Minibinder mutants against an RloB domain-containing protein

The target is an RloB domain-containing protein from Enterobacteriaceae.

Target sequence: MSGKNKNKRHAIFFVEGETEKSLLNDFKKIDKDPIKRIIKINLWNTDVKKLLPNLTEVNDIVIIFDTDSKVGIQRFNSNIEAILSRKHSVYLLQQTSNFEHELIYSCNCTQKNLFEEFCKKIVSADNFKNSFIKCTTRLDKLKSLGFSKDRIWSRGLILELSHRNALKNTYSKTIG

Starting binder: SLYSLFSFTRLPDGRVRIRYRPTGETVIVSLEQFRAFLSAYYSMAAAAGDDERRSEELDRRIIRLFRRLRRAQQ

A model of the two together, with the target as the first chain:
């Protein structure tokens, strides 16, 4: 039970937005998952090179990314190469389309179910994001919808990343 | 860039069509061959860095690889 926390492998998560960050913070704080840091960086439109010198030791790097646009796929792949060249381990957790669609998949629910569980008055994508980020009972609401850690980020890589299949992972394998 | 030179389509049978945009030439390859094509490109791209002259050589090399794949299927 306890006594293994200093020996647990901890991972650094690269996420695209605040909605992912808020969920991972719940995993870290409530579920006690071995998450070291959560860094907001969009590897489709930002070069990772200036971040890498700040990582002074070899890490497990988990990349959570959207696939609803493939603009920037060249940069995305170059960023992965740059991280690998620093001898980090890289794990890819794909959001098939975007985070909202990945949540719908992970709960096996409808968009209506997801948005109504979090939105108070006006049901919309923007209101969902804001409510999700501010929610203090986020995990309880997700569980009531059918959320499964085994389903989230479990789907296969898009064609444009098929050469990275050895880096594909599930959340459970990444934290375990 | 790779995607300015080529487009890729996954076919119903799981194979991949690679289309060279400037000429419309195509080749259909296995998913494994497609993975090797992407791996070769990004390995060469990593070696080229930010050098424009080496970037033009990268384009020539990947086009040459594409055409070799086409010839192998004649």
């Amino acid at each position: 039970m306890s006594g293994k926390n200093k020996n647990k492998r901890h991972a650094i998560f690269f996420v695209e937005g605040e909605t992912e960050k808020s969920l991972l913070n719940d995993f870290k704080k409530i579920d006690k998952d071995p998450i070291k840091r959560i860094i907001k960086i969009n590897l489709w439109n930002t070069d990772v090179k200036k971040l890498l010198p700040n990582l002074t030791e070899v890490n497990d790097i988990v990349i959570i990314f959207d696939t609803d646009s493939k603009v920037g796929i060249q940069r995305f792949n170059s960023n992965i190469e740059a991280i690998l060249s620093r001898k980090h381990s890289v794990y890819l957790l794909q959001q098939t389309s975007n985070f909202e669609h990945e949540l719908i998949y992970s709960c096996n629910c409808t968009q209506k179910n997801l948005f109504e569980e979090f939105c108070k008055k006006i049901v919309s994508a923007d209101n969902f994001k804001n409510s999700f980020i501010k929610c203090t009972t986020r995990l309880d609401k997700l569980k009531s919808l059918g959320f499964s850690k085994d389903r989230i980020w479990s789907r296969g890589l898009i064609l444009e990343l098929s050469h990275r299949n050895a880096l594909k992972n599930t959340y459970s394998k990444t934290i375990g | 860039s790779l995607y300015s030179l080529f487009s890729f389509t996954r076919l119903p049978d799981g194979r991949v069509r690679i289309r060279y945009r400037p000429t419309g030439e195509t080749v259909i390859v296995s998913l494994e061959q497609f993975r090797a094509f992407l791996s070769a490109y990004y390995s060469m791209a990593a070696a080229a860095g930010d050098d424009e002259r080496r970037s033009e050589e990268l384009d020539r090399r990947i086009i040459r690889l594409f055409r070799r794949l086409r010839r192998a299927q004649q």

All structures and effects on binding are computed estimates, and none has been tested experimentally.

The first mutant combines S1D and Y3W in the binder's N-terminal loop, where S1 grazes target Q74 and Y3 rests against target I73 and E160. It is predicted to bind more weakly than the baseline, the best design so far, which here is the starting binder. D1 and W3 keep the same partners, but hydrogen bonds from binder L2 to target Q74 and from binder Y42 to target N77 disappear. The bulkier indole or the new charge may shift the binder slightly.

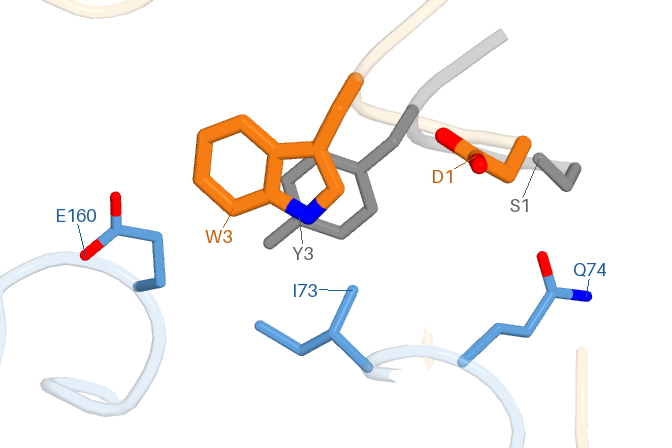
Y3W and S1D near target I73, Q74 and E160, with old side chains gray, new ones orange and target residues blue. These views use one predicted model apiece and draw its polar contacts as dashes; the discussion ignores those that don't recur across predictions.

T9A changes a strand 1 residue that brushes target L159, while Y42M replaces a helix 1 tyrosine that lies against target N77 and H163 and hydrogen-bonds to N77. Engineered into the baseline, the pair is predicted to loosen binding greatly. No reliable bound arrangement emerges. Methionine lacks both the ring and the hydroxyl, making Y42M the likelier cause.

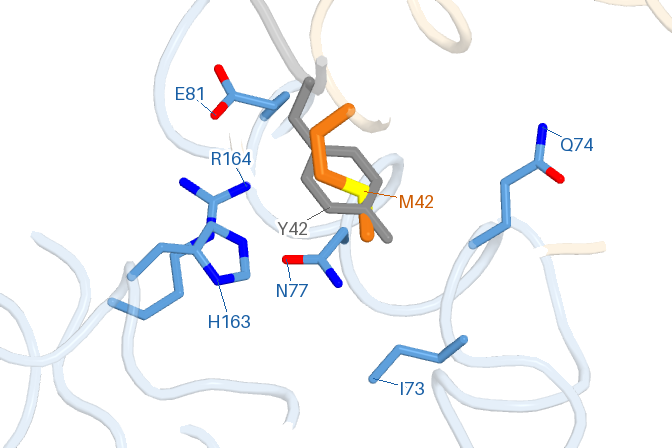
Y42M with target N77, H163 and nearby residues.

Y3I, F8W, F34V and R35S come together. Binder Y3 contacts target I73 and E160, F8 in strand 1 skims target L159, and F34 in helix 1 sits against L159. Binder R35 lies along target S162 and H163, hydrogen-bonding to the S162 backbone. Predicted binding worsens. W8 gains packing against L159 and E160, and binder Y42 reaches target Q74, but I3 loses E160, V34 only grazes the target, and S35 retains just S162 packing. The binder's L2 hydrogen bond also goes. The shortened side chains probably give up more than tryptophan adds.

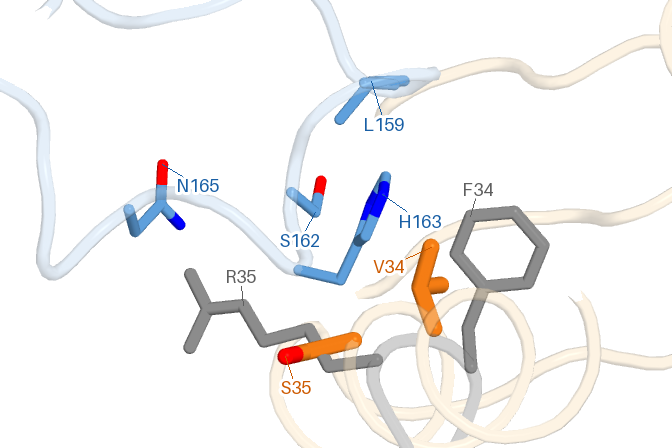
R35S and F34V beside target L159, S162, H163 and N165.

Y3R and L38V alter the tyrosine against target I73 and E160 and a helix 1 leucine against target H163. The modelled hold on the target is far looser, and the binder cannot be placed with confidence. Arginine might pair with E160 but is a poor partner for nonpolar I73, which may matter, though valine's share is unknown.

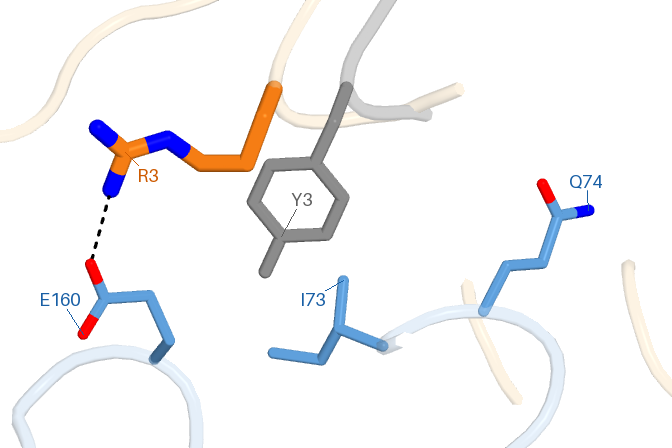
Y3R near target I73, Q74 and E160.

R35E reverses the charge beside target S162 and H163, and D50S changes a loop residue that grazes target K49. If both are applied, binding is expected to stay about flat, and neither is kept. E35 preserves the packing and swaps the S162 hydrogen bond for one to target N165, while S50 makes no lasting contact. Position 35 apparently does not need a positive charge.

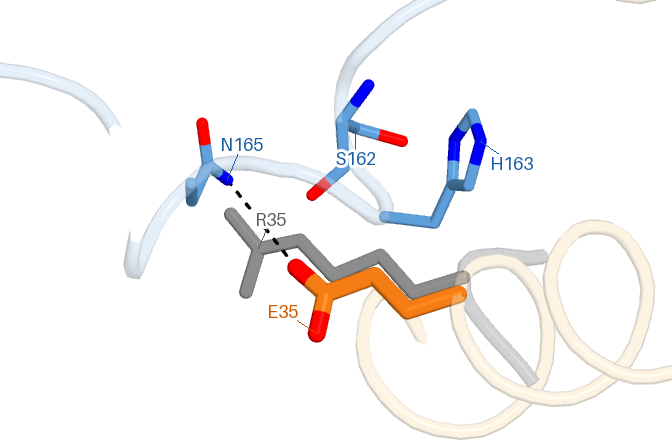
R35E with target S162, H163 and N165.

R35Q revisits the arginine against target S162 and H163, joined by A46F at a helix 1 position with no stable target contact. This mutant is predicted to bind more strongly, and it becomes the baseline. Q35 retains the packing and the backbone hydrogen bond, F46 reaches target E81, A82 and S85, and binder Y42 adds contact with target Q74. The phenyl ring plausibly helps by covering helical surface that alanine cannot reach, although the mutations are not tested apart.

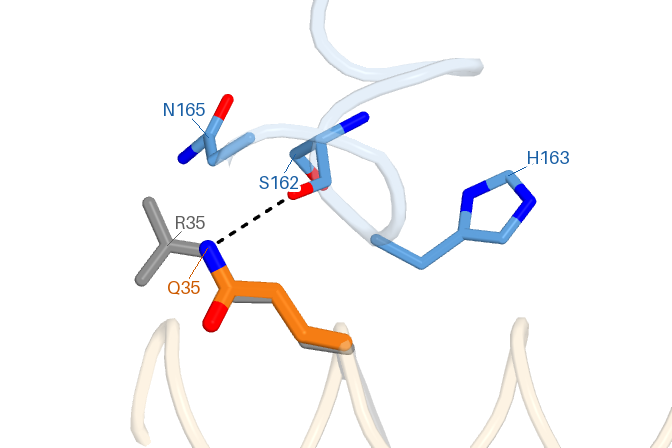
R35Q with target S162, H163 and N165.

Q35K and L38F replace the glutamine bonded to target S162 and the leucine now touching target E160 and H163. In the baseline, these mutations are predicted to loosen binding sharply, leaving no dependable model of the complex. Since arginine is tolerated at 35, positive charge alone is an unlikely cause. A rigid ring at 38 may crowd the target loop.

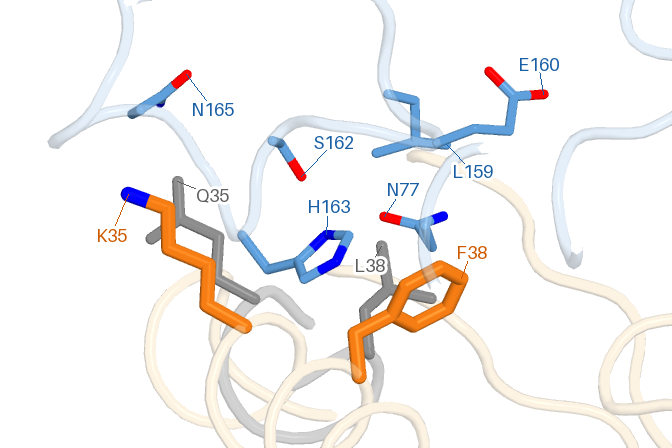
Q35K and L38F near target L159, E160, S162 and H163.

Another mutant carries Y3I, F34R, Q35A and S39L. Binder Y3 meets target I73 and E160, F34 meets L159, Q35 meets S162 and H163, and S39 in helix 1 just reaches H163. Computed binding worsens greatly, with no trustworthy placement. Putting a charge against nonpolar L159 while trimming positions 3 and 35 could explain this, and says little about S39L itself.

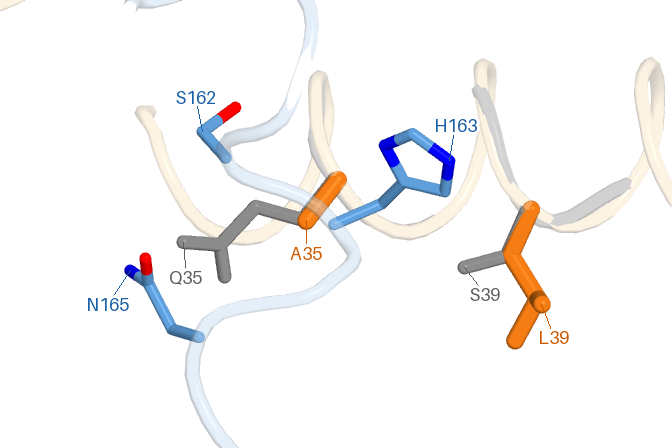
Q35A and S39L, overlaid on the earlier design's pose, near target S162, H163 and N165.

T26I in strand 3, A36G and S39A in helix 1, and E56A in helix 2 are combined. Of the old residues, only S39 brushes the target, at H163. The predicted hold is neither appreciably tighter nor looser, and the baseline stays. A39 still grazes H163 and the others remain out of steady contact, consistent with an interface left largely alone.

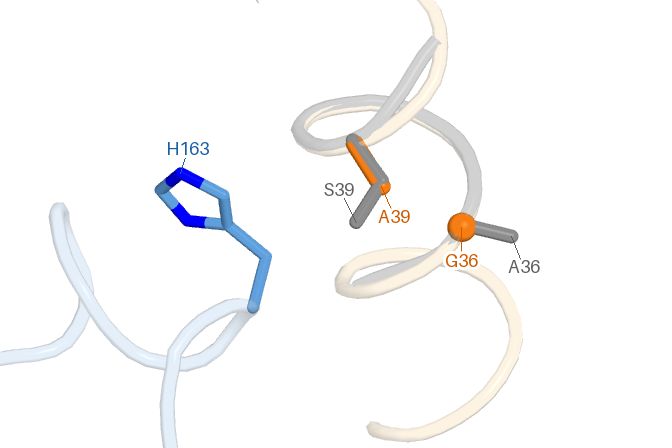
S39A and A36G with target H163.

S1T and L2A change loop residues that skim target Q74, while F34E and L38F change those against target L159 and against E160 and H163, respectively. If these are applied, binding is expected to drop steeply. The model finds no convincing complex. Glutamate suits L159 poorly and could be repelled by nearby E160, and F38 may again be too large.

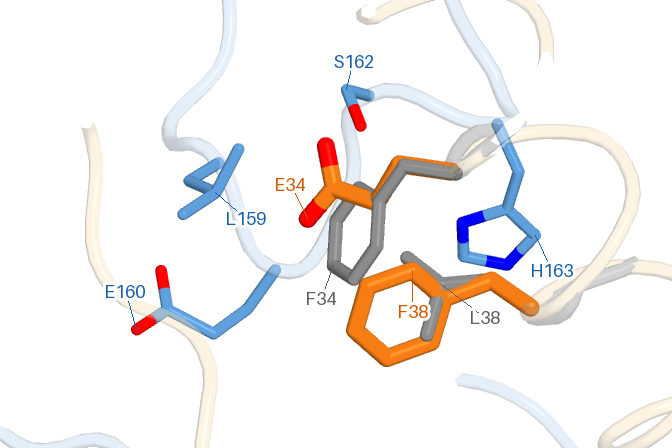
L38F and F34E, overlaid on the earlier design's pose, near target L159, E160, S162 and H163.

Q35Y replaces the binder's partner for target S162 and H163, and Y41Q replaces a helix 1 tyrosine that leans on and hydrogen-bonds to target Q74. The variant is expected to bind much more weakly, and its position on the target is unresolved. Glutamine can form hydrogen bonds but may lack the reach of Y41. A ring at 35 might also fit badly.

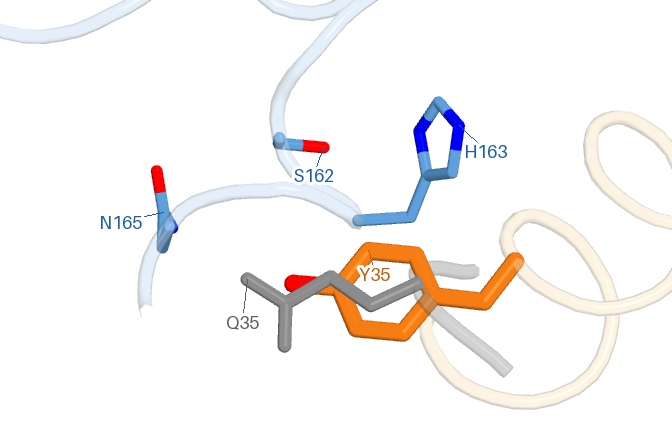
Q35Y with target S162, H163 and N165.

P22A, in a loop, accompanies L38T, S39L and S43R in helix 1. Binder P22 and S43 have no steady contacts, L38 touches target E160 and H163, and S39 grazes H163. Together the mutations are predicted to tighten binding, and all four enter the baseline. T38 keeps H163 but loses E160, L39 now lies against H163, R43 brushes target E81, and A22 makes no lasting contact. Binder Y41 loses its packing on target Q74 but keeps the hydrogen bond. A smaller residue at 38 beside a larger one at 39 may fit the histidine better, though no single mutation can take the credit.

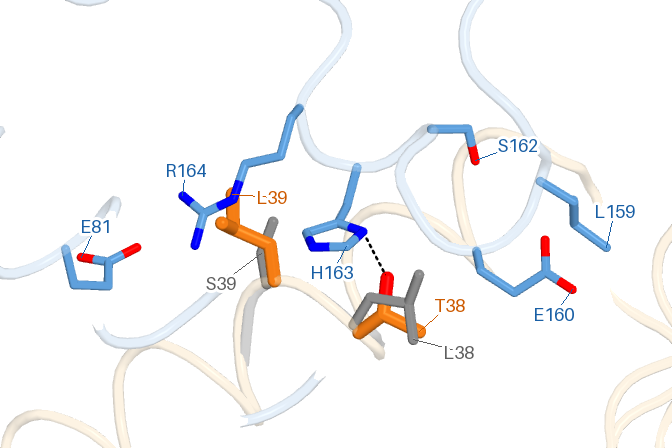
L38T and S39L near target H163, E160 and neighboring residues.

T38L restores leucine where threonine contacts target H163, and A47R changes a helix 1 residue without stable contacts. Predicted binding worsens, so the baseline stands. L38 still touches H163 and R47 finds no steady partner, so the contacts do not explain the loss. Threonine may be the better neighbor for L39, but A47R could also be responsible.

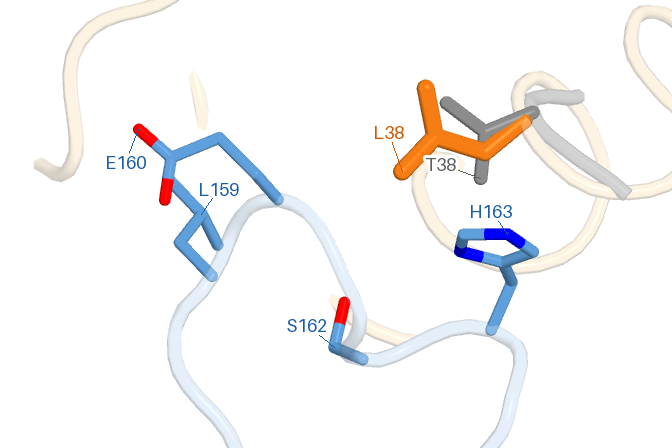
T38L near target L159, E160, S162 and H163.

L31Q and Y42L both fall in helix 1, where L31 skims target L159 and S162, and Y42 rests against target N77 and H163. The computed hold is much looser, with no credible docking. As with methionine, leucine probably cannot replace the broad tyrosine ring, although this mutation is also not tested alone.

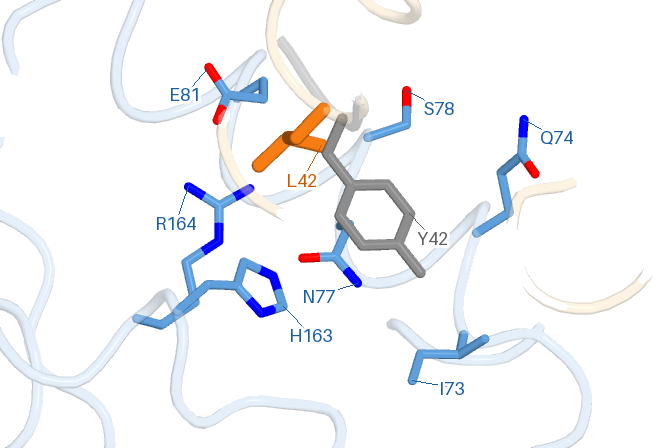
Y42L, overlaid on the earlier design's pose, with target N77, H163 and nearby residues.

L39T shortens the side chain against target H163, and Y41N replaces the tyrosine hydrogen-bonded to target Q74. If both are applied, binding is expected to fall sharply, and the binding geometry becomes uncertain. Earlier designs tolerate serine or alanine at 39, albeit alongside L38, so suspicion falls mainly on asparagine being too short to reach Q74.

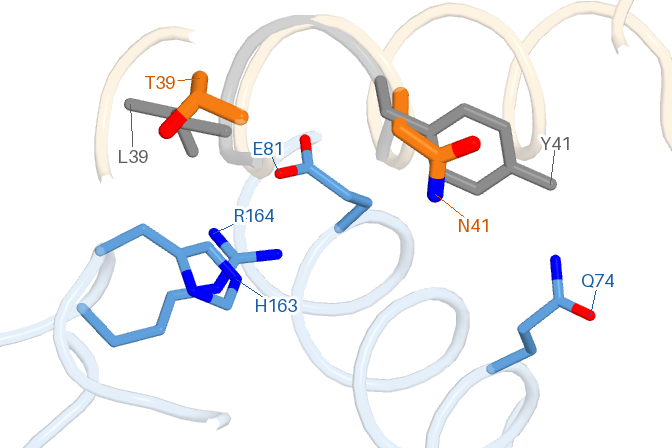
L39T and Y41N near target Q74, E81, H163 and R164.

The best design carries P22A, R35Q, L38T, S39L, S43R and A46F. It is predicted to bind far better than the starting binder, with a confidently modelled interface.

Final binder: SLYSLFSFTRLPDGRVRIRYRATGETVIVSLEQFQAFTLAYYRMAFAAGDDERRSEELDRRIIRLFRRLRRAQQ

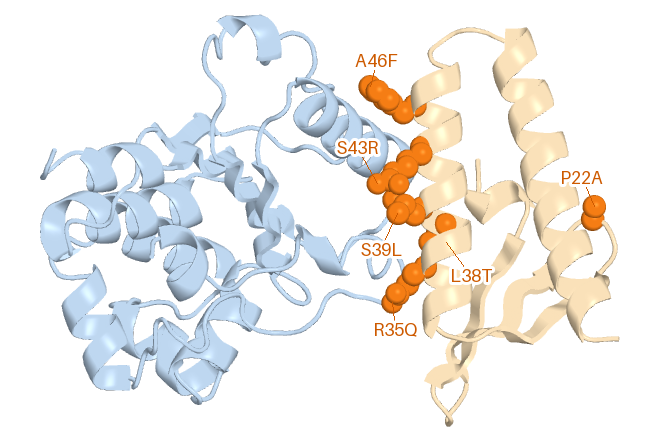
The final complex, with the target pale blue, the binder pale orange and side chains that differ from the start as orange spheres.

The predictions favor a binder whose helix 1 spans the target's Q74 to S85 helix and its L159 to H163 loop. Aromatic residues carry much of this interface: binder Y41 hydrogen-bonds to target Q74, Y42 lies against N77 and H163, F46 covers E81, A82 and S85, and F34, with R10 from strand 1, meets L159. Binder Y3 adds contact with target I73 and E160. Around target S162 and H163, the models favor a fairly long polar residue such as glutamine at binder position 35, with compact T38 beside nonpolar L39.

The changes to avoid are replacing the tyrosines at 3, 41 or 42, putting a charge at 34, and putting phenylalanine at 38. Each appears only in mutants with weaker predicted binding, though always alongside other mutations.